Nanobody design against Glutaredoxin-1

Target, Glutaredoxin-1: MTITIYGRDNCSYCKRAVELAKQLKGHGYGDYEYIDITSAGINKETLSNLVGKPVDTIPQIFIHGEHIGGYTEFAALVSTL

Starting nanobody (numbered sequentially along the chain): QVQLQESGGGSVQAGGSLRLSCVASGSTSPFILMDWYRQAPGKQRELVAGIDVDGITLYGDFVKGRFTISRDNAKNTVYLQMDSLKPEDTAVYYCAADKSANPSDDYDYWGHGTQVTVSS

Predicted starting complex, target first:
Amino acid sequence: MTITIYGRDNCSYCKRAVELAKQLKGHGYGDYEYIDITSAGINKETLSNLVGKPVDTIPQIFIHGEHIGGYTEFAALVSTL
Amino acid sequence: QVQLQESGGGSVQAGGSLRLSCVASGSTSPFILMDWYRQAPGKQRELVAGIDVDGITLYGDFVKGRFTISRDNAKNTVYLQMDSLKPEDTAVYYCAADKSANPSDDYDYWGHGTQVTVSS
Repeated sequence: MTITIYGRDNCSYCKRAVELAKQLKGHGYGDYEYIDITSAGINKETLSNLVGKPVDTIPQIFIHGEHIGGYTEFAALVSTL
Repeated sequence: QVQLQESGGGSVQAGGSLRLSCVASGSTSPFILMDWYRQAPGKQRELVAGIDVDGITLYGDFVKGRFTISRDNAKNTVYLQMDSLKPEDTAVYYCAADKSANPSDDYDYWGHGTQVTVSS
């Protein structure tokens, strides 16, 4: 399964989310993809459209194209392994 | 105001142990995150271990059970016990702290770093 993280470098929880994604690779998930929203020109409105609802925060995480949520939801998922 | 001070770095032979400390001064409340990063020459800074205010921990993939993070909220201090050290662990180790629950911001404070050198 593919993990996609929307985030940026100046973001503590984005850095933590990347580390969580690396740990999932050891549990049968595929490589993660990191999309730097600043480099990609993705603002809050665009990110909300990608998610399908208003979002105010980063990171935003997708697994196999499905929106998991932000850092809190992703960390909870990883903790169940 | 708020300052982070790392200590406990130094030189050790491969297989040895070191204990790093990071004391946060000037804060009246516990930090939400207190994390350790490292940076070797020519490499990107990478997360080593993190611990939140509730004691939930996170470790870098390369740690493989060799390091243990802990915190003492009363002292605003985070510790990194490093065992089974390898030459690849040679780096400057930085403490980072975040007071905000706002997930869009970087860490609020960074320490100045402490050198860890592991000889083969």

All structures and outcomes here came from computational prediction, and none was measured in an experiment.

Mutant 1. Two swaps in the binder's CDR3, D to E at position 98 and D to N at position 106, came out behind the starting sequence in the prediction. D98 had made a hydrogen bond to target S12. D106 had formed a salt bridge with target K15 and rested against target N10, with which it also shared a backbone hydrogen bond. The mutant could not be placed reliably on the target, so its new contacts were unknown. N lacks the charge needed for a salt bridge, and E holds its carboxylate one carbon farther out than D, so either swap could have contributed.

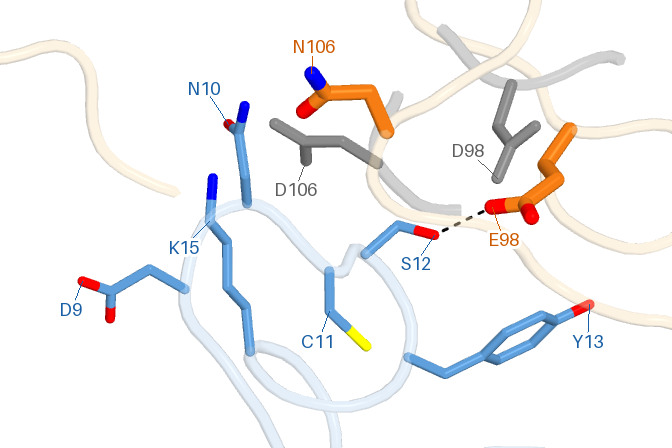
D106N and D98E near target N10, S12 and K15, with old side chains in gray, new ones in orange and target residues in blue. Throughout, dashed lines are the polar contacts of just the one model drawn; the text goes by what most predictions agree on, which may be fewer bonds.

Mutant 2. G to A at position 50 in CDR2, together with P to L at position 103 in CDR3, ranked lower than the parent sequence, which was still the starting nanobody. G50 had only grazed target R16, while P103 had sat against target Y13 and T57. The model found no dependable binding geometry for the mutant. Losing the proline ring may have loosened CDR3, or the added methyl group at position 50 may have crowded its surroundings, but the two effects could not be separated.

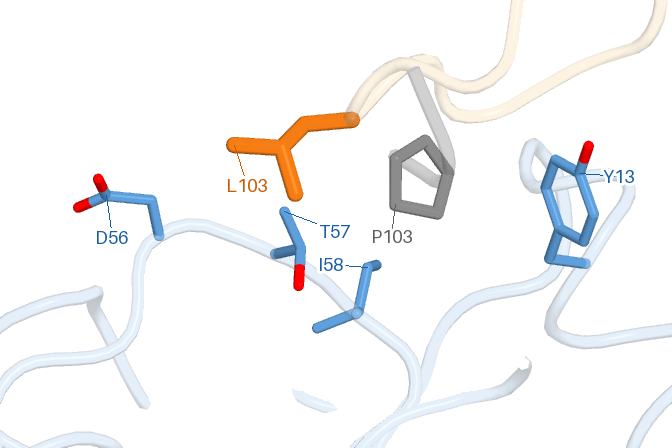
P103L laid onto the earlier design's pose, beside target Y13, D56, T57 and I58.

Mutant 3. Predicted affinity fell with L to F at position 58 in CDR2. Binder L58 had lain against R16 and L20 on a target helix, where a leucine can meet both the other leucine and the hydrocarbon stem of the arginine. F kept the hydrophobic character, yet the placement of the mutant was uncertain. The larger, flat ring probably fitted this surface less well.

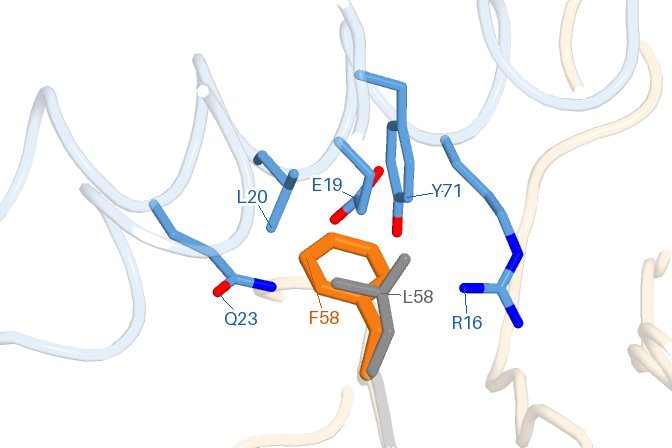
L58F superimposed on the earlier design's pose, with target R16, E19, L20, Q23 and Y71.

Mutant 4. With D to R at both positions 98 and 106, the binder scored below the parent sequence. The swaps removed the carboxylates that had bonded to target S12 and K15, and no trustworthy complex emerged to show what replaced them. An arginine at position 106 would have put a positive charge beside the positive K15, so repulsion was a plausible cause. The long, charged side chain at position 98 may have added to the loss.

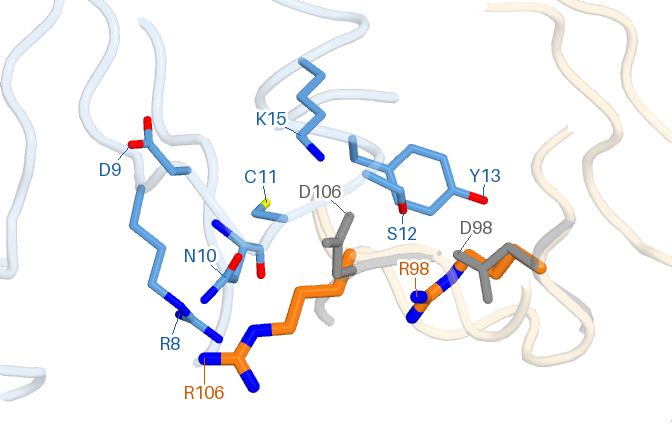
D106R and D98R laid onto the earlier design's pose, near target residues including N10, S12 and K15.

Mutant 5. The pairing of D to N at position 52 in CDR2 with Y to A at position 107 in CDR3 came out far behind in the prediction. D52 had been in only marginal contact with target R16, and Y107 had leaned on target S12. The mutant had no well-defined position on the target. Alanine gave up the aromatic ring that had covered S12, while asparagine removed a negative charge near an arginine. Neither swap was tested alone, so the large drop belonged to the pair.

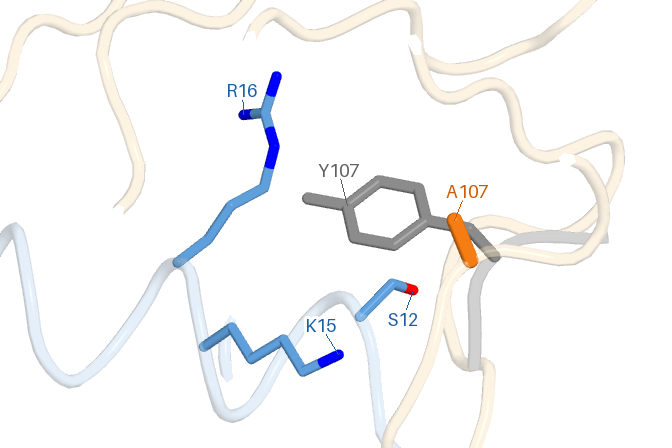
Y107A overlaid on the earlier design's pose, next to target S12, K15 and R16.

Mutant 6. A single swap, D to E at position 106, ranked lower than the parent sequence. It preserved the negative charge that had paired with target K15, but the model no longer settled on a convincing complex. Charge alone was evidently not enough. The shorter aspartate probably had the right reach to meet K15 while the loop stayed close against target N10.

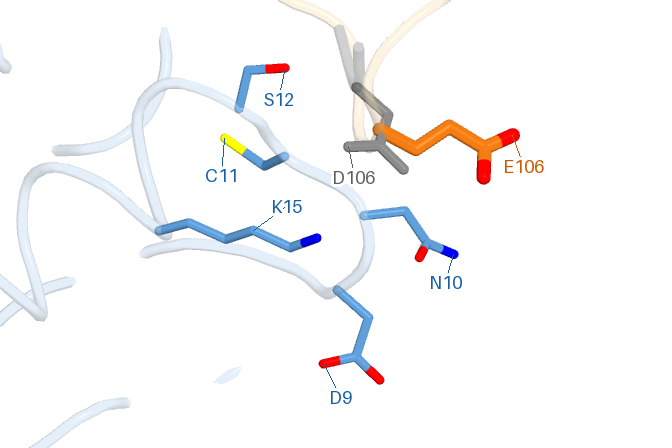
D106E beside target D9, N10, C11, S12 and K15.

Mutant 7. Swapping L to Q at position 33 in CDR1 made the predicted affinity fall. The leucine had nestled against the ring of target Y13 and against target R16, and the glutamine version could not be positioned with confidence. Q is of broadly similar size but ends in a polar amide, which is costly to bury without hydrogen-bond partners. The result suggested that this spot favored a nonpolar side chain.

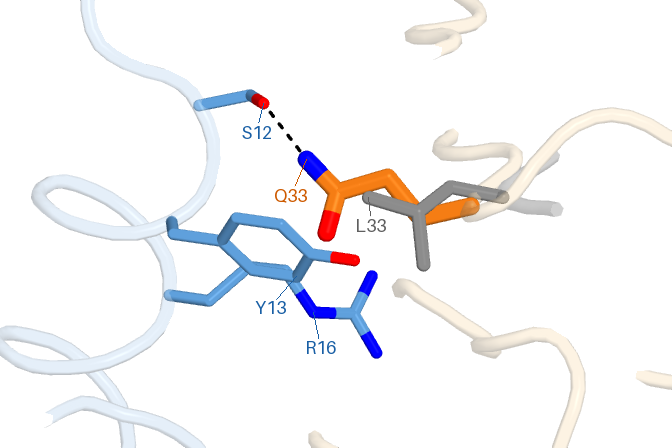
L33Q with target S12, Y13 and R16.

Mutant 8. D to S at position 105 in CDR3 came out ahead in the prediction, and this mutant became the parent sequence. D105 had used its backbone to make hydrogen bonds to both the backbone and the side chain of target S12, and S105 kept both. Next door, binder D106 gained contact with target C11 and lost its backbone hydrogen bond with target N10. These shifts did not clearly explain the gain. One possibility was that a small, neutral side chain sat more comfortably at the interface than a carboxylate with no salt-bridge partner.

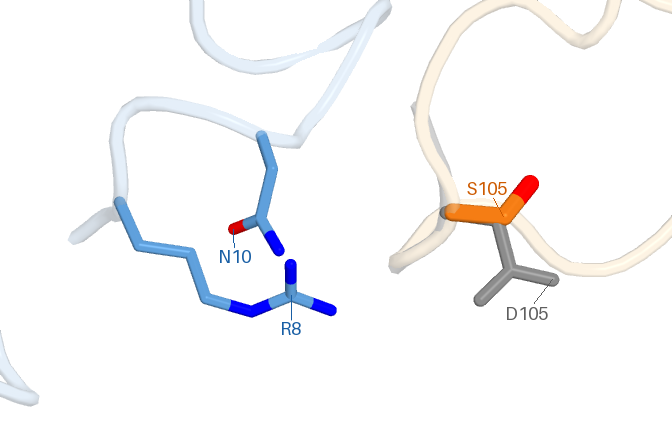
D105S near target R8 and N10.

Mutant 9. The binder with L to M at position 58 scored below the new parent sequence. Methionine retained the leucine's contacts with target R16 and L20 and also reached target E19. The wider reach brought no benefit, and the contacts alone did not account for the decline. A flexible, unbranched chain may have filled the site less snugly than leucine.

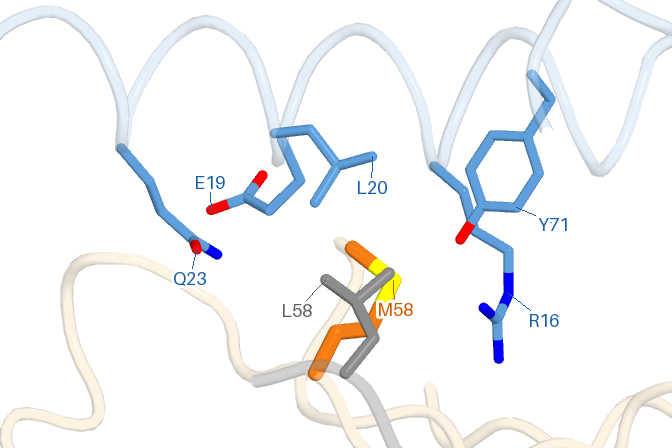
L58M against target R16, E19, L20, Q23 and Y71.

Mutant 10. Predicted affinity rose with D to V at position 98, and the swap was carried into the parent sequence alongside S105. The aspartate's hydrogen bond to target S12 disappeared, and the valine only brushed that residue. The hydrogen bond was therefore dispensable, and no new contact explained the improvement. A compact, uncharged residue may have been easier to shield from water or may have supported the base of CDR3. That reading was compatible with the losses seen with the longer, charged E and R, although both had been accompanied by swaps at position 106.

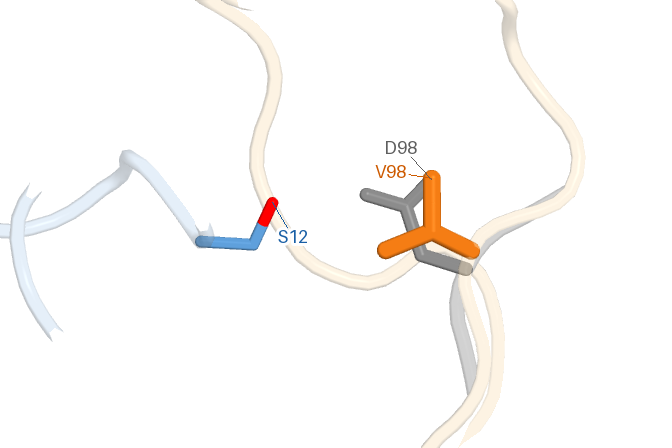
D98V next to target S12.

Mutant 11. Combining L to I at position 33 with Y to D at position 59 in CDR2 gave a binder that ranked far lower than the parent sequence. I33 still touched target R16 but had lost the leucine's contact with target Y13, perhaps because isoleucine branches closer to the backbone. D59 kept the hydrogen bond to target Q23, which came from the binder's main chain. The missing Y13 contact was the visible difference, but trading an aromatic ring for a charge at position 59 could also have unsettled the binder, so neither swap could be singled out.

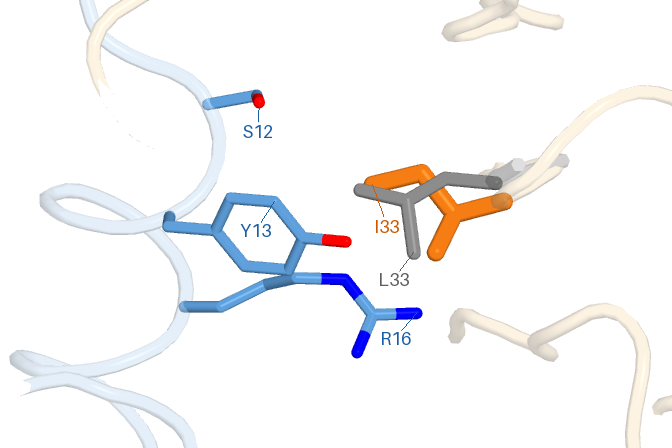
L33I beside target S12, Y13 and R16.

Mutant 12. A to P at position 101 in CDR3 scored about level with the parent sequence and was not adopted at this step. Neither the alanine nor the proline made a consistent contact with the target. Proline restricts the backbone, and the loop apparently accepted that restriction without gaining from it.

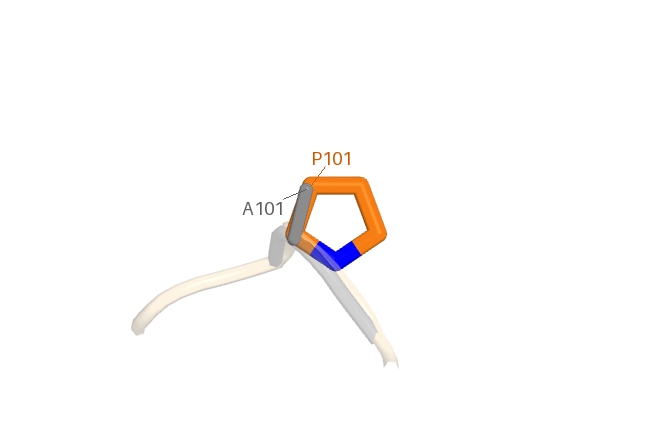
A101P, with no target residue close enough to be drawn.

Mutant 13. L to M at position 58, now on the parent sequence carrying V98, left the predicted affinity essentially unchanged. As before, M58 touched target E19 in addition to R16 and L20, and this time binder framework residue L47 also came to rest against target R16. The extra contacts again gave no advantage, and L58 was retained. Across the two backgrounds, methionine was at best an equal substitute.

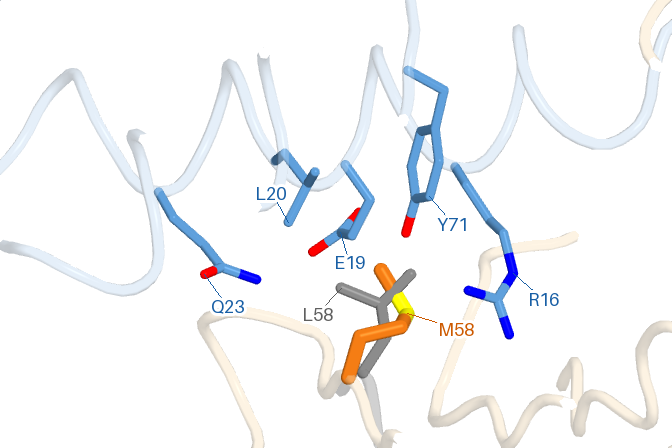
L58M on the V98 background, with target R16, E19, L20, Q23 and Y71.

Mutant 14. With D to W at position 35 in CDR1, the mutant scored far below the parent sequence. D35 had formed a salt bridge with target R16, the same arginine that binder L33 and L58 lay against. The tryptophan version yielded no reliable arrangement of the two proteins. The swap probably deprived R16 of its countercharge and forced a bulky ring into a space suited to a short side chain, though charge and size were not tested separately.

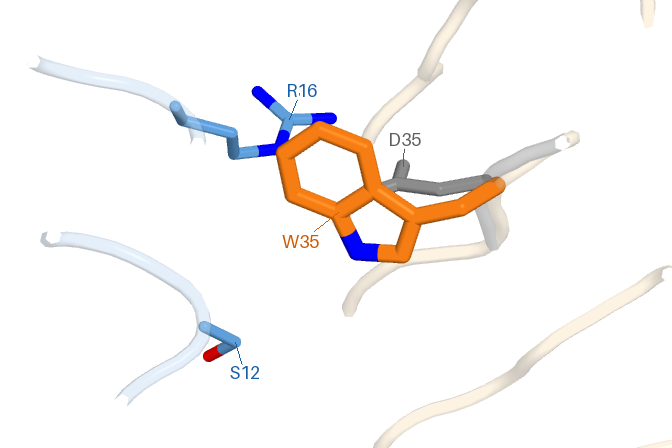
D35W laid onto the earlier design's pose, near target S12 and R16.

Mutant 15. Predicted affinity fell sharply with L to V at position 58. The model could not confidently dock this mutant, whereas leucine had bridged target R16 and L20. Valine is one carbon shorter and branches next to the backbone, so it may have failed to reach them. Together with the F and M results, this suggested that the site needed a particular length and shape as well as hydrophobicity.

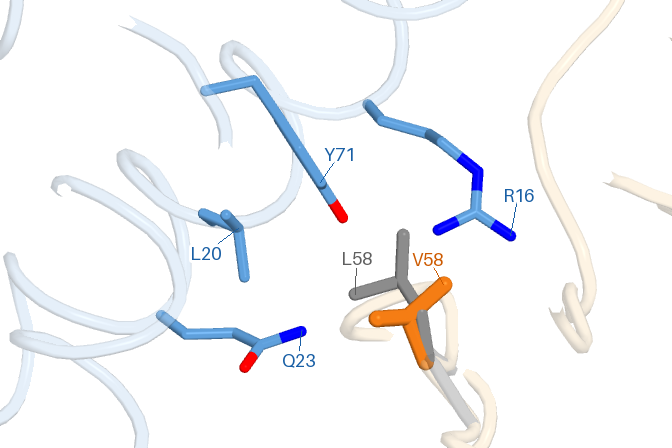
L58V superimposed on the earlier design's pose, with target R16, L20, Q23 and Y71.

Mutant 16. Two CDR3 swaps, A to P at position 101 and S to N at position 104, together ranked higher than the parent sequence, and both were kept. P101 again stayed clear of the target. S104 had made one hydrogen bond from its backbone to target R8 and another to the backbone of target I58. N104 preserved these, added a hydrogen bond to the backbone of target D56, and fitted against target T57 and I58. An amide can donate and accept hydrogen bonds at once, which suits the exposed main chain of a loop. Since P101 alone had been neutral on the same parent sequence, N104 was the likely source of the gain, though it may have depended on the proline.

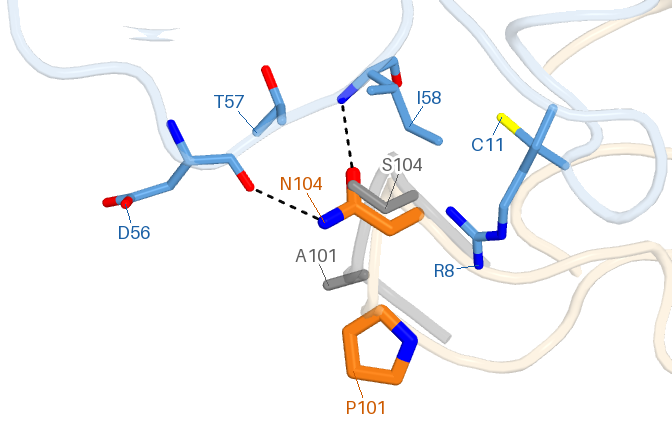
S104N and A101P, with target R8, C11, D56, T57 and I58.

Mutant 17. D to N at position 106, this time as the only swap, came out far behind the parent sequence in the prediction. N106 still rested on target N10, but the salt bridge to target K15 was gone. Because N and D are nearly the same size and shape, the lost charge was the most likely cause. This fitted the earlier declines with N and R in double mutants, while the result with E suggested that length mattered too.

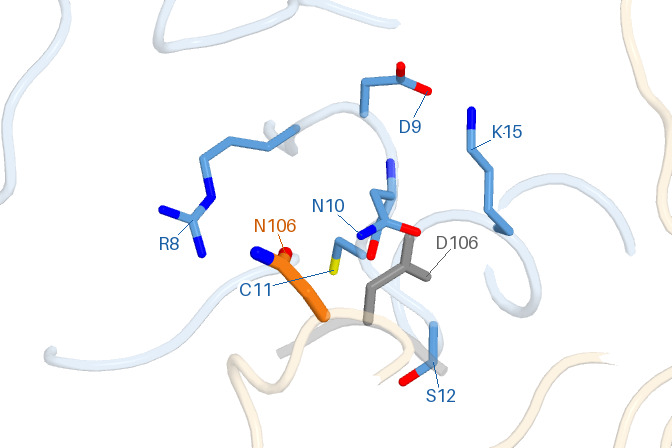
D106N near target R8, D9, N10, C11, S12 and K15.

The best design overall was mutant 16, which carried D to V at position 98, A to P at position 101, S to N at position 104 and D to S at position 105. It ranked far higher than the starting nanobody, and its interface was predicted with moderate confidence.

Final sequence: QVQLQESGGGSVQAGGSLRLSCVASGSTSPFILMDWYRQAPGKQRELVAGIDVDGITLYGDFVKGRFTISRDNAKNTVYLQMDSLKPEDTAVYYCAAVKSPNPNSDYDYWGHGTQVTVSS

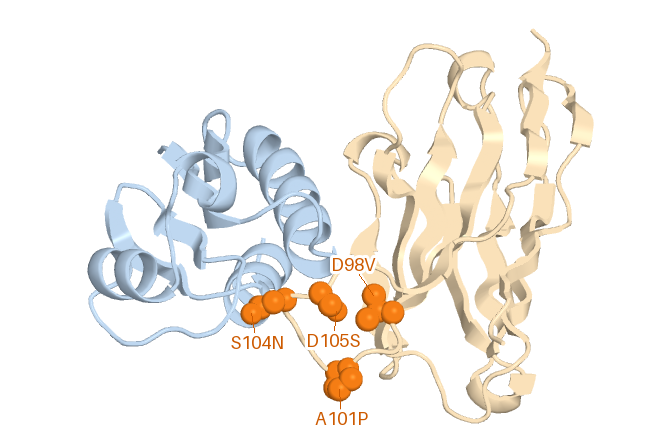
The whole final complex, with the target in pale blue, the binder in pale orange and the side chains that differ from the start as orange spheres.

On this target, the predictions favored a binder with short acidic side chains facing two positive residues: D35 against target R16 and D106 against target K15. Around R16 they favored leucines, with binder L33 also covering target Y13 and binder L58 also covering target L20. Binder Y59 and D61 extended the interface to target Q23 and E19 through backbone hydrogen bonds.

In CDR3, the predictions favored an amide at position 104, probably for its bonds to the backbone of target D56 and I58, and small, uncharged residues at positions 98 and 105 near target S12. Binder P103, against target Y13 and T57, and binder Y107, against target S12, appeared worth keeping, although each was changed only in a double mutant. The swaps to avoid were those that neutralized, reversed or lengthened D106, put a bulky ring in place of D35, made position 33 polar, or gave position 58 a shorter or aromatic side chain.